# Side-chain replacements in a nanobody against a PadR family regulator

The target is a PadR family transcriptional regulator from a candidate division WOR-3 bacterium.

Target sequence: MRDLENSYICFYNICAMRRRCGRFYHEMEGMGLKPGFILEGLILKLLAQEPMHGYEIFTRIEEYFSEIPSFRGLVMRGVGYRILRMMEEFGLIASEWDVSVGPARRVYKITEDGLKTLEAFINSLNTLKMTLEKILSFLNQEV

Starting nanobody, numbered sequentially along the chain: DVQLQASGGGSVQAGGSLRLSCVASQNIFSFMMMGWYRQVPGSQRERVALITGNIVIYAGSVEGRFTISRDNAKNSIYLQMNNLKPEDSAVYYCRAFDFDFYWGQGTQVTVSS

Here is the predicted structure of the unmutated complex.
Amino acid sequence: MRDLENSYICFYNICAMRRRCGRFYHEMEGMGLKPGFILEGLILKLLAQEPMHGYEIFTRIEEYFSEIPSFRGLVMRGVGYRILRMMEEFGLIASEWDVSVGPARRVYKITEDGLKTLEAFINSLNTLKMTLEKILSFLNQEV
Amino acid sequence: DVQLQASGGGSVQAGGSLRLSCVASQNIFSFMMMGWYRQVPGSQRERVALITGNIVIYAGSVEGRFTISRDNAKNSIYLQMNNLKPEDSAVYYCRAFDFDFYWGQGTQVTVSS
């Protein structure tokens, strides 16, 4: 049971220690689709809608992509928090401590530079989508 | 251990140009983010230009005059600074992130009127 699930996850490019999965992951990077850049764009989109805690950000991303096997493990929480720190250090997001309920947690919010980055990210993905559609149209032409 | 080596600073008259270089000790394709910052004495470091993937962001004060670029084969990023103004005078730093943060050493840019 668990070996089949691990093979399934490995098949969808989740585990670097399973060398076959790493090939698909590296091919995504060759196309400029590093998981970190995808995660950055998704974080920016959520925070453009409303400020939220880091835990909530990652939970929402995991739930939204839960039925897409190739996106399982897109959010590794340790990596995700390092990316949040990077985004704050580069000024794409800002944070404040929220001490109102339970343990103190950081609330993140998007900045003006973050909104510019999100817009550019969406534009880049739309261009890639259009390019892929045109390539597929050519490839699907009758011989 | 990542090292960033910044160079290309100097003195120039207003309206002139300079090109800063930052050479990394490792493949810069591995960085999620790289950028240029500047600092005048008594102030915090100011973000000047940022590159993340194929996305470039400039500070409003330099947009249209400065251009950040990347050469993966040389493990380098550059900052082309055109139409320089006295207020561009600062120590310029490069920065990178690959799940840890790195700073280059500063290079002084001085613009005289």

Every structure described here, and every gain, loss or unchanged result, is computed rather than measured.

## Phe101Val

Replacing Phe101 in the binder's CDR3 with valine is predicted to make binding worse. The phenylalanine ring lies against Arg85, Met86, Glu89 and Phe90 on a target helix. The variant cannot be placed reliably, so its contacts are unknown, but valine is probably too short to cover that surface. The starting design remains the running best.

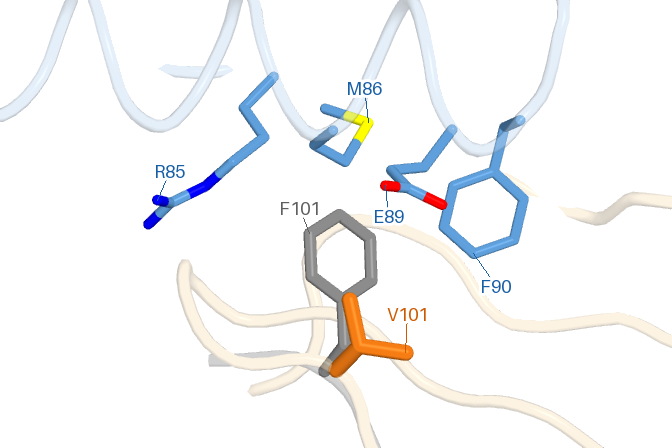
Phe101Val laid onto the earlier design's pose by target Arg85, Met86, Glu89 and Phe90, with the old side chain gray, the new one orange and target residues blue. Dashes in these pictures mark polar contacts in a single prediction; the discussion ignores those that don't recur across predictions.

## Ser30Arg + Met33Ile

Together, the CDR1 replacements Ser30Arg + Met33Ile give a predicted gain. Ser30 only grazes target Lys34, and Arg30 finds no lasting partner. Ile33 keeps methionine's contacts with target Met86 and Phe90 but drops Leu92. Elsewhere, binder Arg47 stops leaning on target Phe90, and binder Thr52 loses its hydrogen bond to target Glu40. These contacts do not explain the gain, and neither replacement can be credited alone. Both enter the running best.

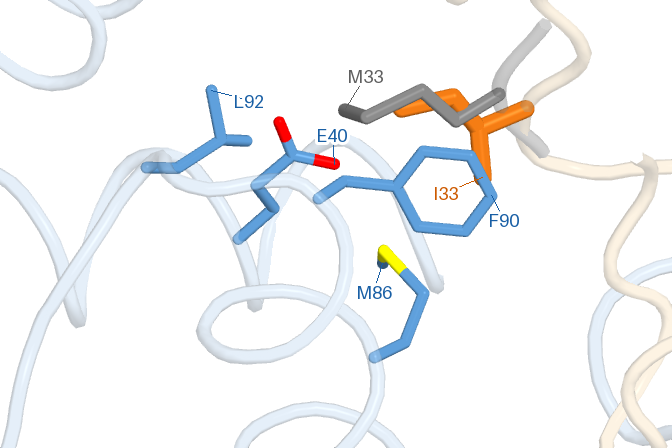
Met33Ile with target Glu40, Met86, Phe90 and Leu92.

## Met32Leu

With Met32Leu in CDR1, the nanobody is predicted to bind better. Methionine rests against target Gly36, Phe37, Ile83 and Met86. Leucine keeps all but Ile83, and the hydrogen bond from binder Thr52 to target Glu40 returns. A branched, less flexible side chain may settle more readily into this hydrophobic patch. Leu32 is carried forward.

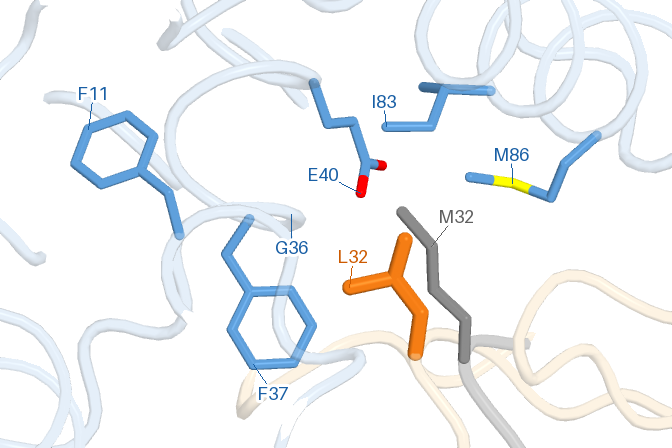
Met32Leu among target Gly36, Phe37, Glu40, Ile83 and Met86.

## Phe97Ile

Phe97Ile, in CDR3, brings a large predicted loss. In the running best, the ring sits against target Arg82 and Met86, whereas the variant has no dependable modelled position. Isoleucine is also hydrophobic, so the ring's size or flat face probably matters, as aromatic rings pair well with arginine and methionine. Phe97 stays.

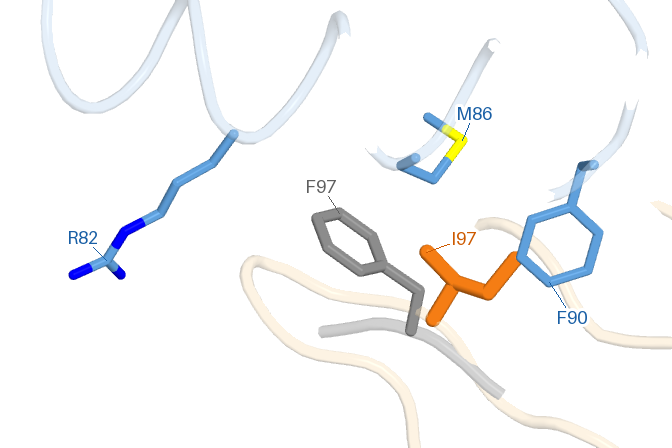
Phe97Ile laid onto the earlier design's pose, with target Arg82, Met86 and Phe90.

## Ile33Met + Phe99Gly

The variant Ile33Met + Phe99Gly is predicted to bind better. The restored CDR1 methionine touches target Met86 and Phe90, just as isoleucine does. In CDR3, glycine gives up the ring's contacts with target Tyr12, Val79 and Ile83, and only brushes Arg82.

Meanwhile, binder Leu32 reaches target Lys34 and Glu40, and binder Asn54 gains a hydrogen bond to target Ser124, although binder Phe29 leaves target Glu29. Removing a bulky ring may let the other loops seat better, but this variant does not separate the two replacements. Both join the running best.

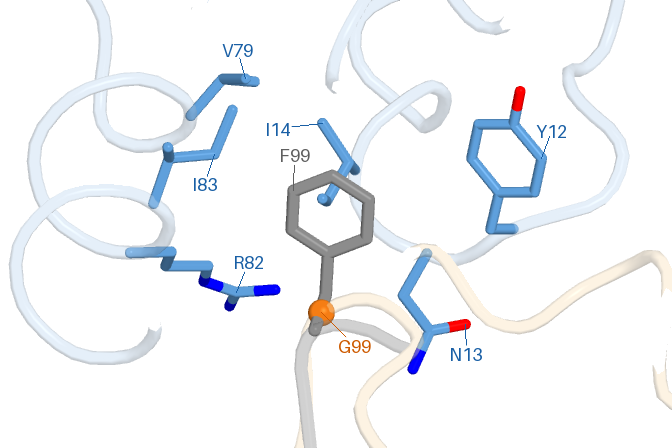
Phe99Gly near target Tyr12, Val79, Arg82 and Ile83.

## Gly53Ala + Phe97Asn

A large predicted loss follows Gly53Ala + Phe97Asn. Beforehand, Gly53 in CDR2 lightly touches target Phe37, and Phe97 in CDR3 meets target Arg82 and Met86. The variant's placement is too uncertain to read. Losing the ring is a plausible cause, given Phe97Ile, though alanine's added methyl group could also crowd the interface. Neither is kept.

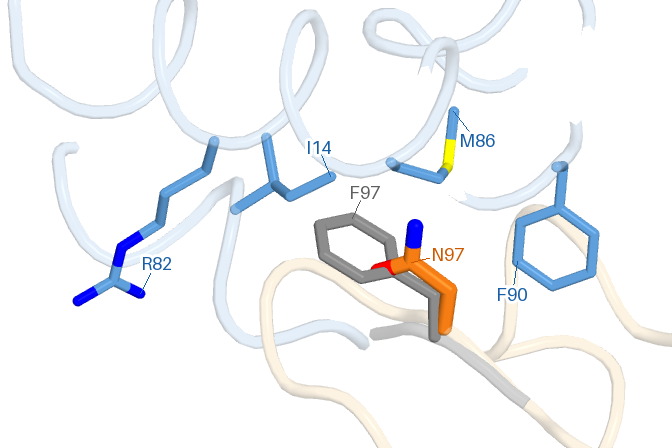
Phe97Asn laid onto the earlier design's pose, with target Ile14, Arg82, Met86 and Phe90.

## Tyr58Asn

Tyr58Asn, in CDR2, yields a predicted gain. Both the large aromatic side chain and the small amide make only marginal contact with target Asp113, and a salt bridge between binder Glu63 and target Lys116 disappears. The contacts offer no clear reason for the improvement. Asn58 becomes part of the running best.

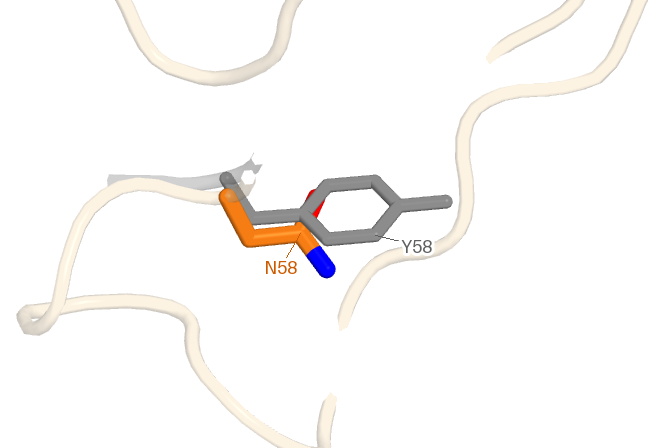
Tyr58Asn, with no target residue close enough to draw.

## Arg30Asn

Predicted binding is about the same after Arg30Asn in CDR1. Arginine skims target Tyr12 and Lys34, while asparagine makes no consistent contact. The long, positive side chain therefore seems dispensable here, even though it arrived in a favorable pair. The running best keeps Arg30.

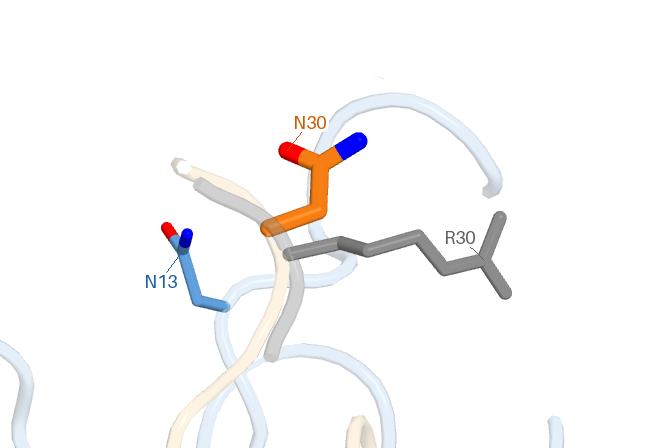
Arg30Asn near target Asn13.

## Phe29Leu + Asp98Gly

Combining Phe29Leu + Asp98Gly gives a variant predicted to bind worse. Position 29 in CDR1 keeps its backbone hydrogen bond to target Lys34. Position 98 in CDR3 stays at the fringe of target Tyr12, which binder Phe97 now contacts. None of this accounts for the loss. Glycine might loosen CDR3 by adding flexibility next to Gly99, but its effect is not isolated. Both replacements are dropped.

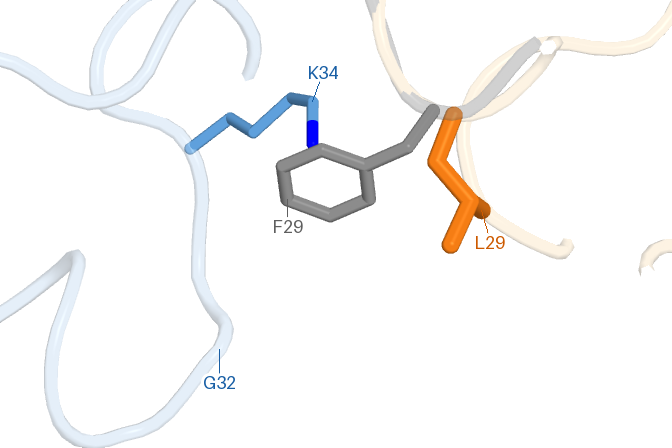
Phe29Leu beside target Gly32 and Lys34.

## Ile28Val

Ile28Val leaves predicted binding essentially unchanged. Neither side chain at this CDR1 position engages the target persistently, which may be why trimming a methyl group matters so little. Ile28 is retained.

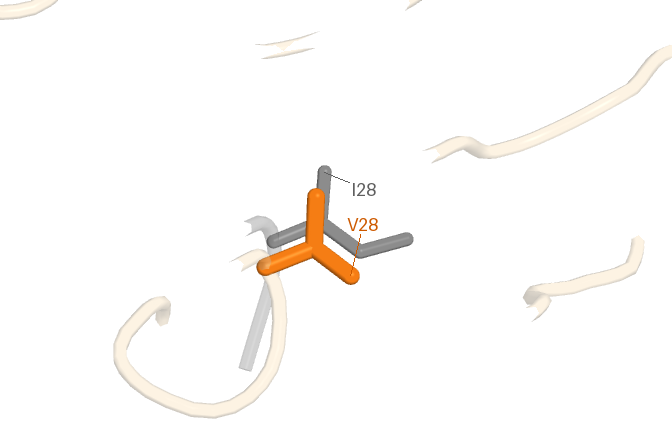
Ile28Val, with no target residue within drawing range.

## Ile57Arg

The CDR2 variant Ile57Arg is predicted to bind far worse. Isoleucine lies against target Asp113 and Lys116. Arginine forms a salt bridge with Asp113 and touches target Thr117 and Lys116, but brings its positive charge close to that lysine's. Repulsion, along with the cost of partly burying a charge, probably outweighs the new bridge. A charged replacement has to suit all its neighbors, and the running best keeps Ile57.

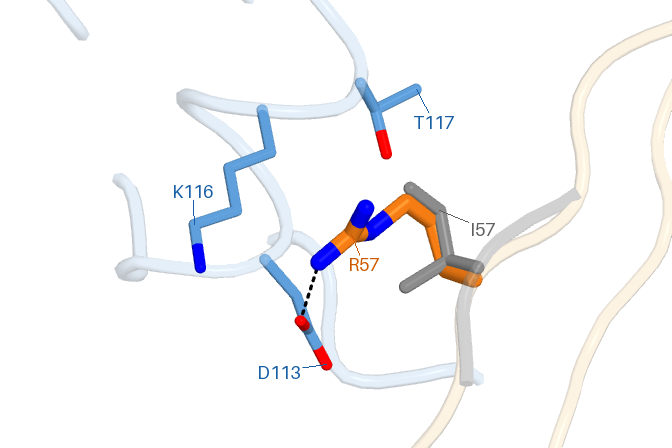
Ile57Arg with target Asp113, Lys116 and Thr117.

## Phe101Glu

Phe101Glu in CDR3 causes a large predicted loss. Of the ring's packing against target Arg85, Met86, Glu89 and Phe90, glutamate preserves only that with Met86, and its negative charge sits near Glu89. Binder Tyr37 also loses its packing against target Phe90, and binder Asn54 its hydrogen bond to target Ser124. Valine and glutamate both remove the ring, and the added repulsion may explain why glutamate fares so poorly. Phe101 stays.

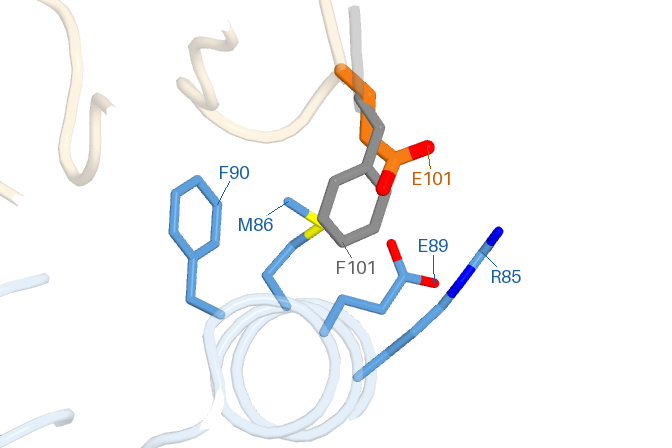
Phe101Glu against target Arg85, Met86, Glu89 and Phe90.

## Leu32Gln + Gly53Asp

With Leu32Gln + Gly53Asp, the nanobody is predicted to bind far worse. Leu32 in CDR1 nestles among target Lys34, Gly36, Phe37, Glu40, Ile83 and Met86. Glutamine retains packing only with Gly36 and Met86, while hydrogen bonding to Glu40 and the Gly36 backbone. In CDR2, where glycine scarcely meets target Phe37, aspartate presses against it and forms a salt bridge with target Lys34.

Elsewhere, binder Leu50 parts from target Leu92, and binder Thr52 and Asn54 lose their hydrogen bonds to target Glu40 and Ser124. The new polar bonds probably cannot repay these losses and the cost of shedding water beside a hydrophobic patch. Either replacement could be responsible, and neither is kept.

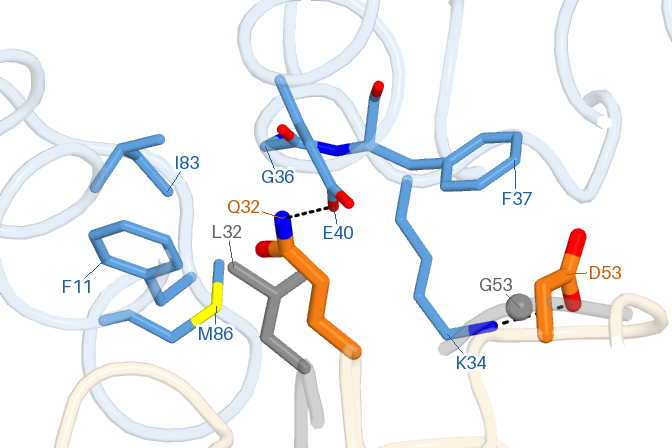
Leu32Gln + Gly53Asp among target Lys34, Gly36, Phe37, Glu40 and Met86.

## Asp100Asn

Asp100Asn in CDR3 is predicted to be roughly neutral. Aspartate makes only glancing contact with target Arg82, whereas asparagine hydrogen bonds to it. The new bond may simply offset a lost attraction between opposite charges. Asp100 remains.

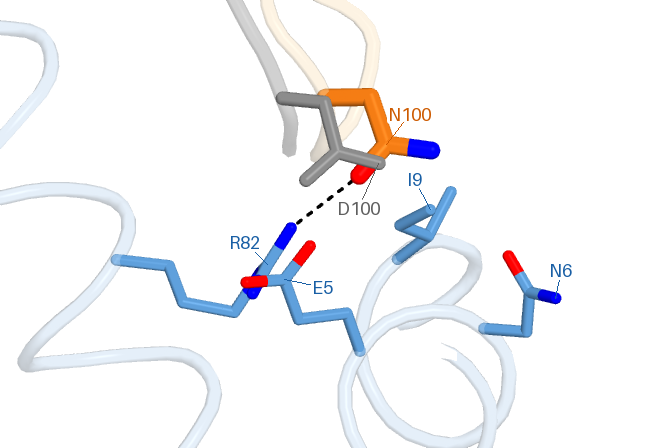
Asp100Asn with target Glu5, Asn6, Ile9 and Arg82.

## Met33Ile

On its own, Met33Ile makes no appreciable difference to predicted binding. Both hydrophobic side chains reach from CDR1 to target Met86 and Phe90. This hints that position 33 contributed little to the earlier paired gains, although the surrounding sequence differed then. The running best keeps Met33.

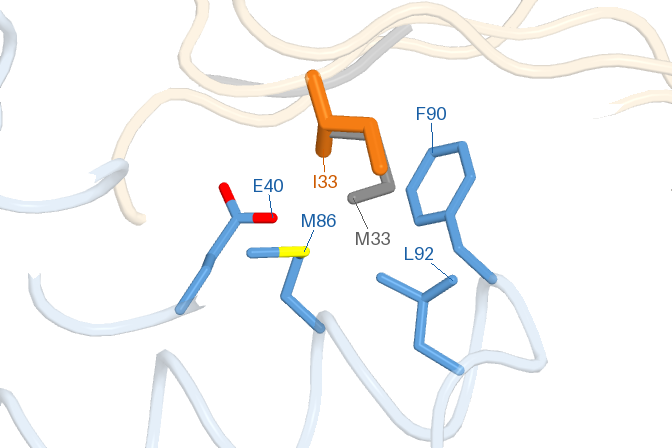
Met33Ile beside target Glu40, Met86, Phe90 and Leu92.

## Phe29Asp

The CDR1 variant Phe29Asp is predicted to bind about as well as the running best. Both residues hydrogen bond to target Lys34 through the backbone, which may explain why such different side chains are tolerated. This also points tentatively to Asp98Gly as the source of the earlier loss with Phe29Leu. Phe29 is retained.

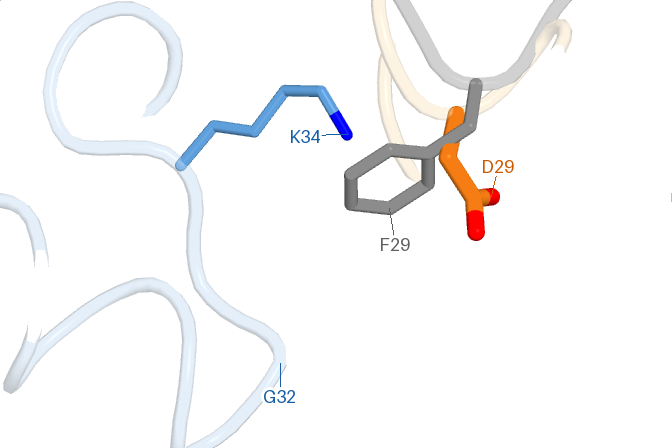
Phe29Asp beside target Gly32 and Lys34.

## Ser30Arg + Met32Leu + Tyr58Asn + Phe99Gly

The overall best design carries Ser30Arg + Met32Leu + Tyr58Asn + Phe99Gly. It is predicted to bind far better than the starting nanobody, and its interface is modelled with confidence.

Final sequence: DVQLQASGGGSVQAGGSLRLSCVASQNIFRFLMMGWYRQVPGSQRERVALITGNIVINAGSVEGRFTISRDNAKNSIYLQMNNLKPEDSAVYYCRAFDGDFYWGQGTQVTVSS

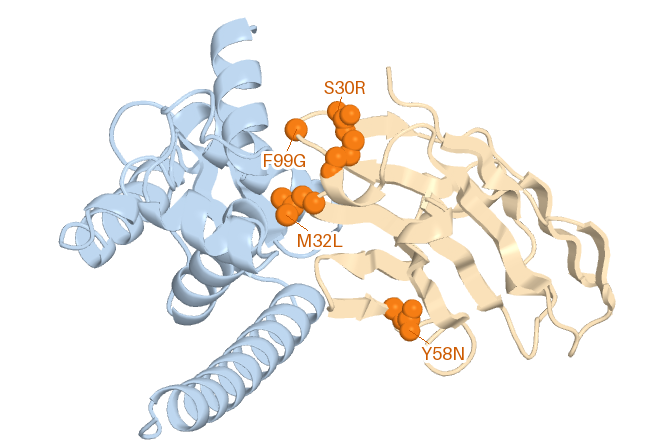
The final complex, with the target pale blue, the binder pale orange and side chains that differ from the start as orange spheres.

## What this target wants from a binder

The predictions favor hydrophobic cover for the target helix bearing Arg82, Met86 and Phe90, supplied by phenylalanines at binder positions 97 and 101 and methionine or isoleucine at 33. They also favor leucine at 32, between target Phe37 and Met86, and isoleucine over arginine at 57. Glycine at 99, adopted as part of a pair, ends up with a backbone hydrogen bond to target Arg82.

Several binder positions that were never varied complete the modelled interface. Tyr37 and Arg95 make polar bonds to target Glu89, Arg47 to target Asp113, Thr52 to target Glu40 and Asn54 to target Ser124, while binder Leu50 and Ile55 add hydrophobic contact. Binder positions 28, 29, 30 and 100 tolerate the single replacements tried.

The predictions disfavor removing the ring at binder position 97 or 101, placing like charges beside target Glu89 or Lys116, and making binder positions 32 and 53 polar together. In these models, a new hydrogen bond or salt bridge is no substitute for well-fitted hydrophobic packing.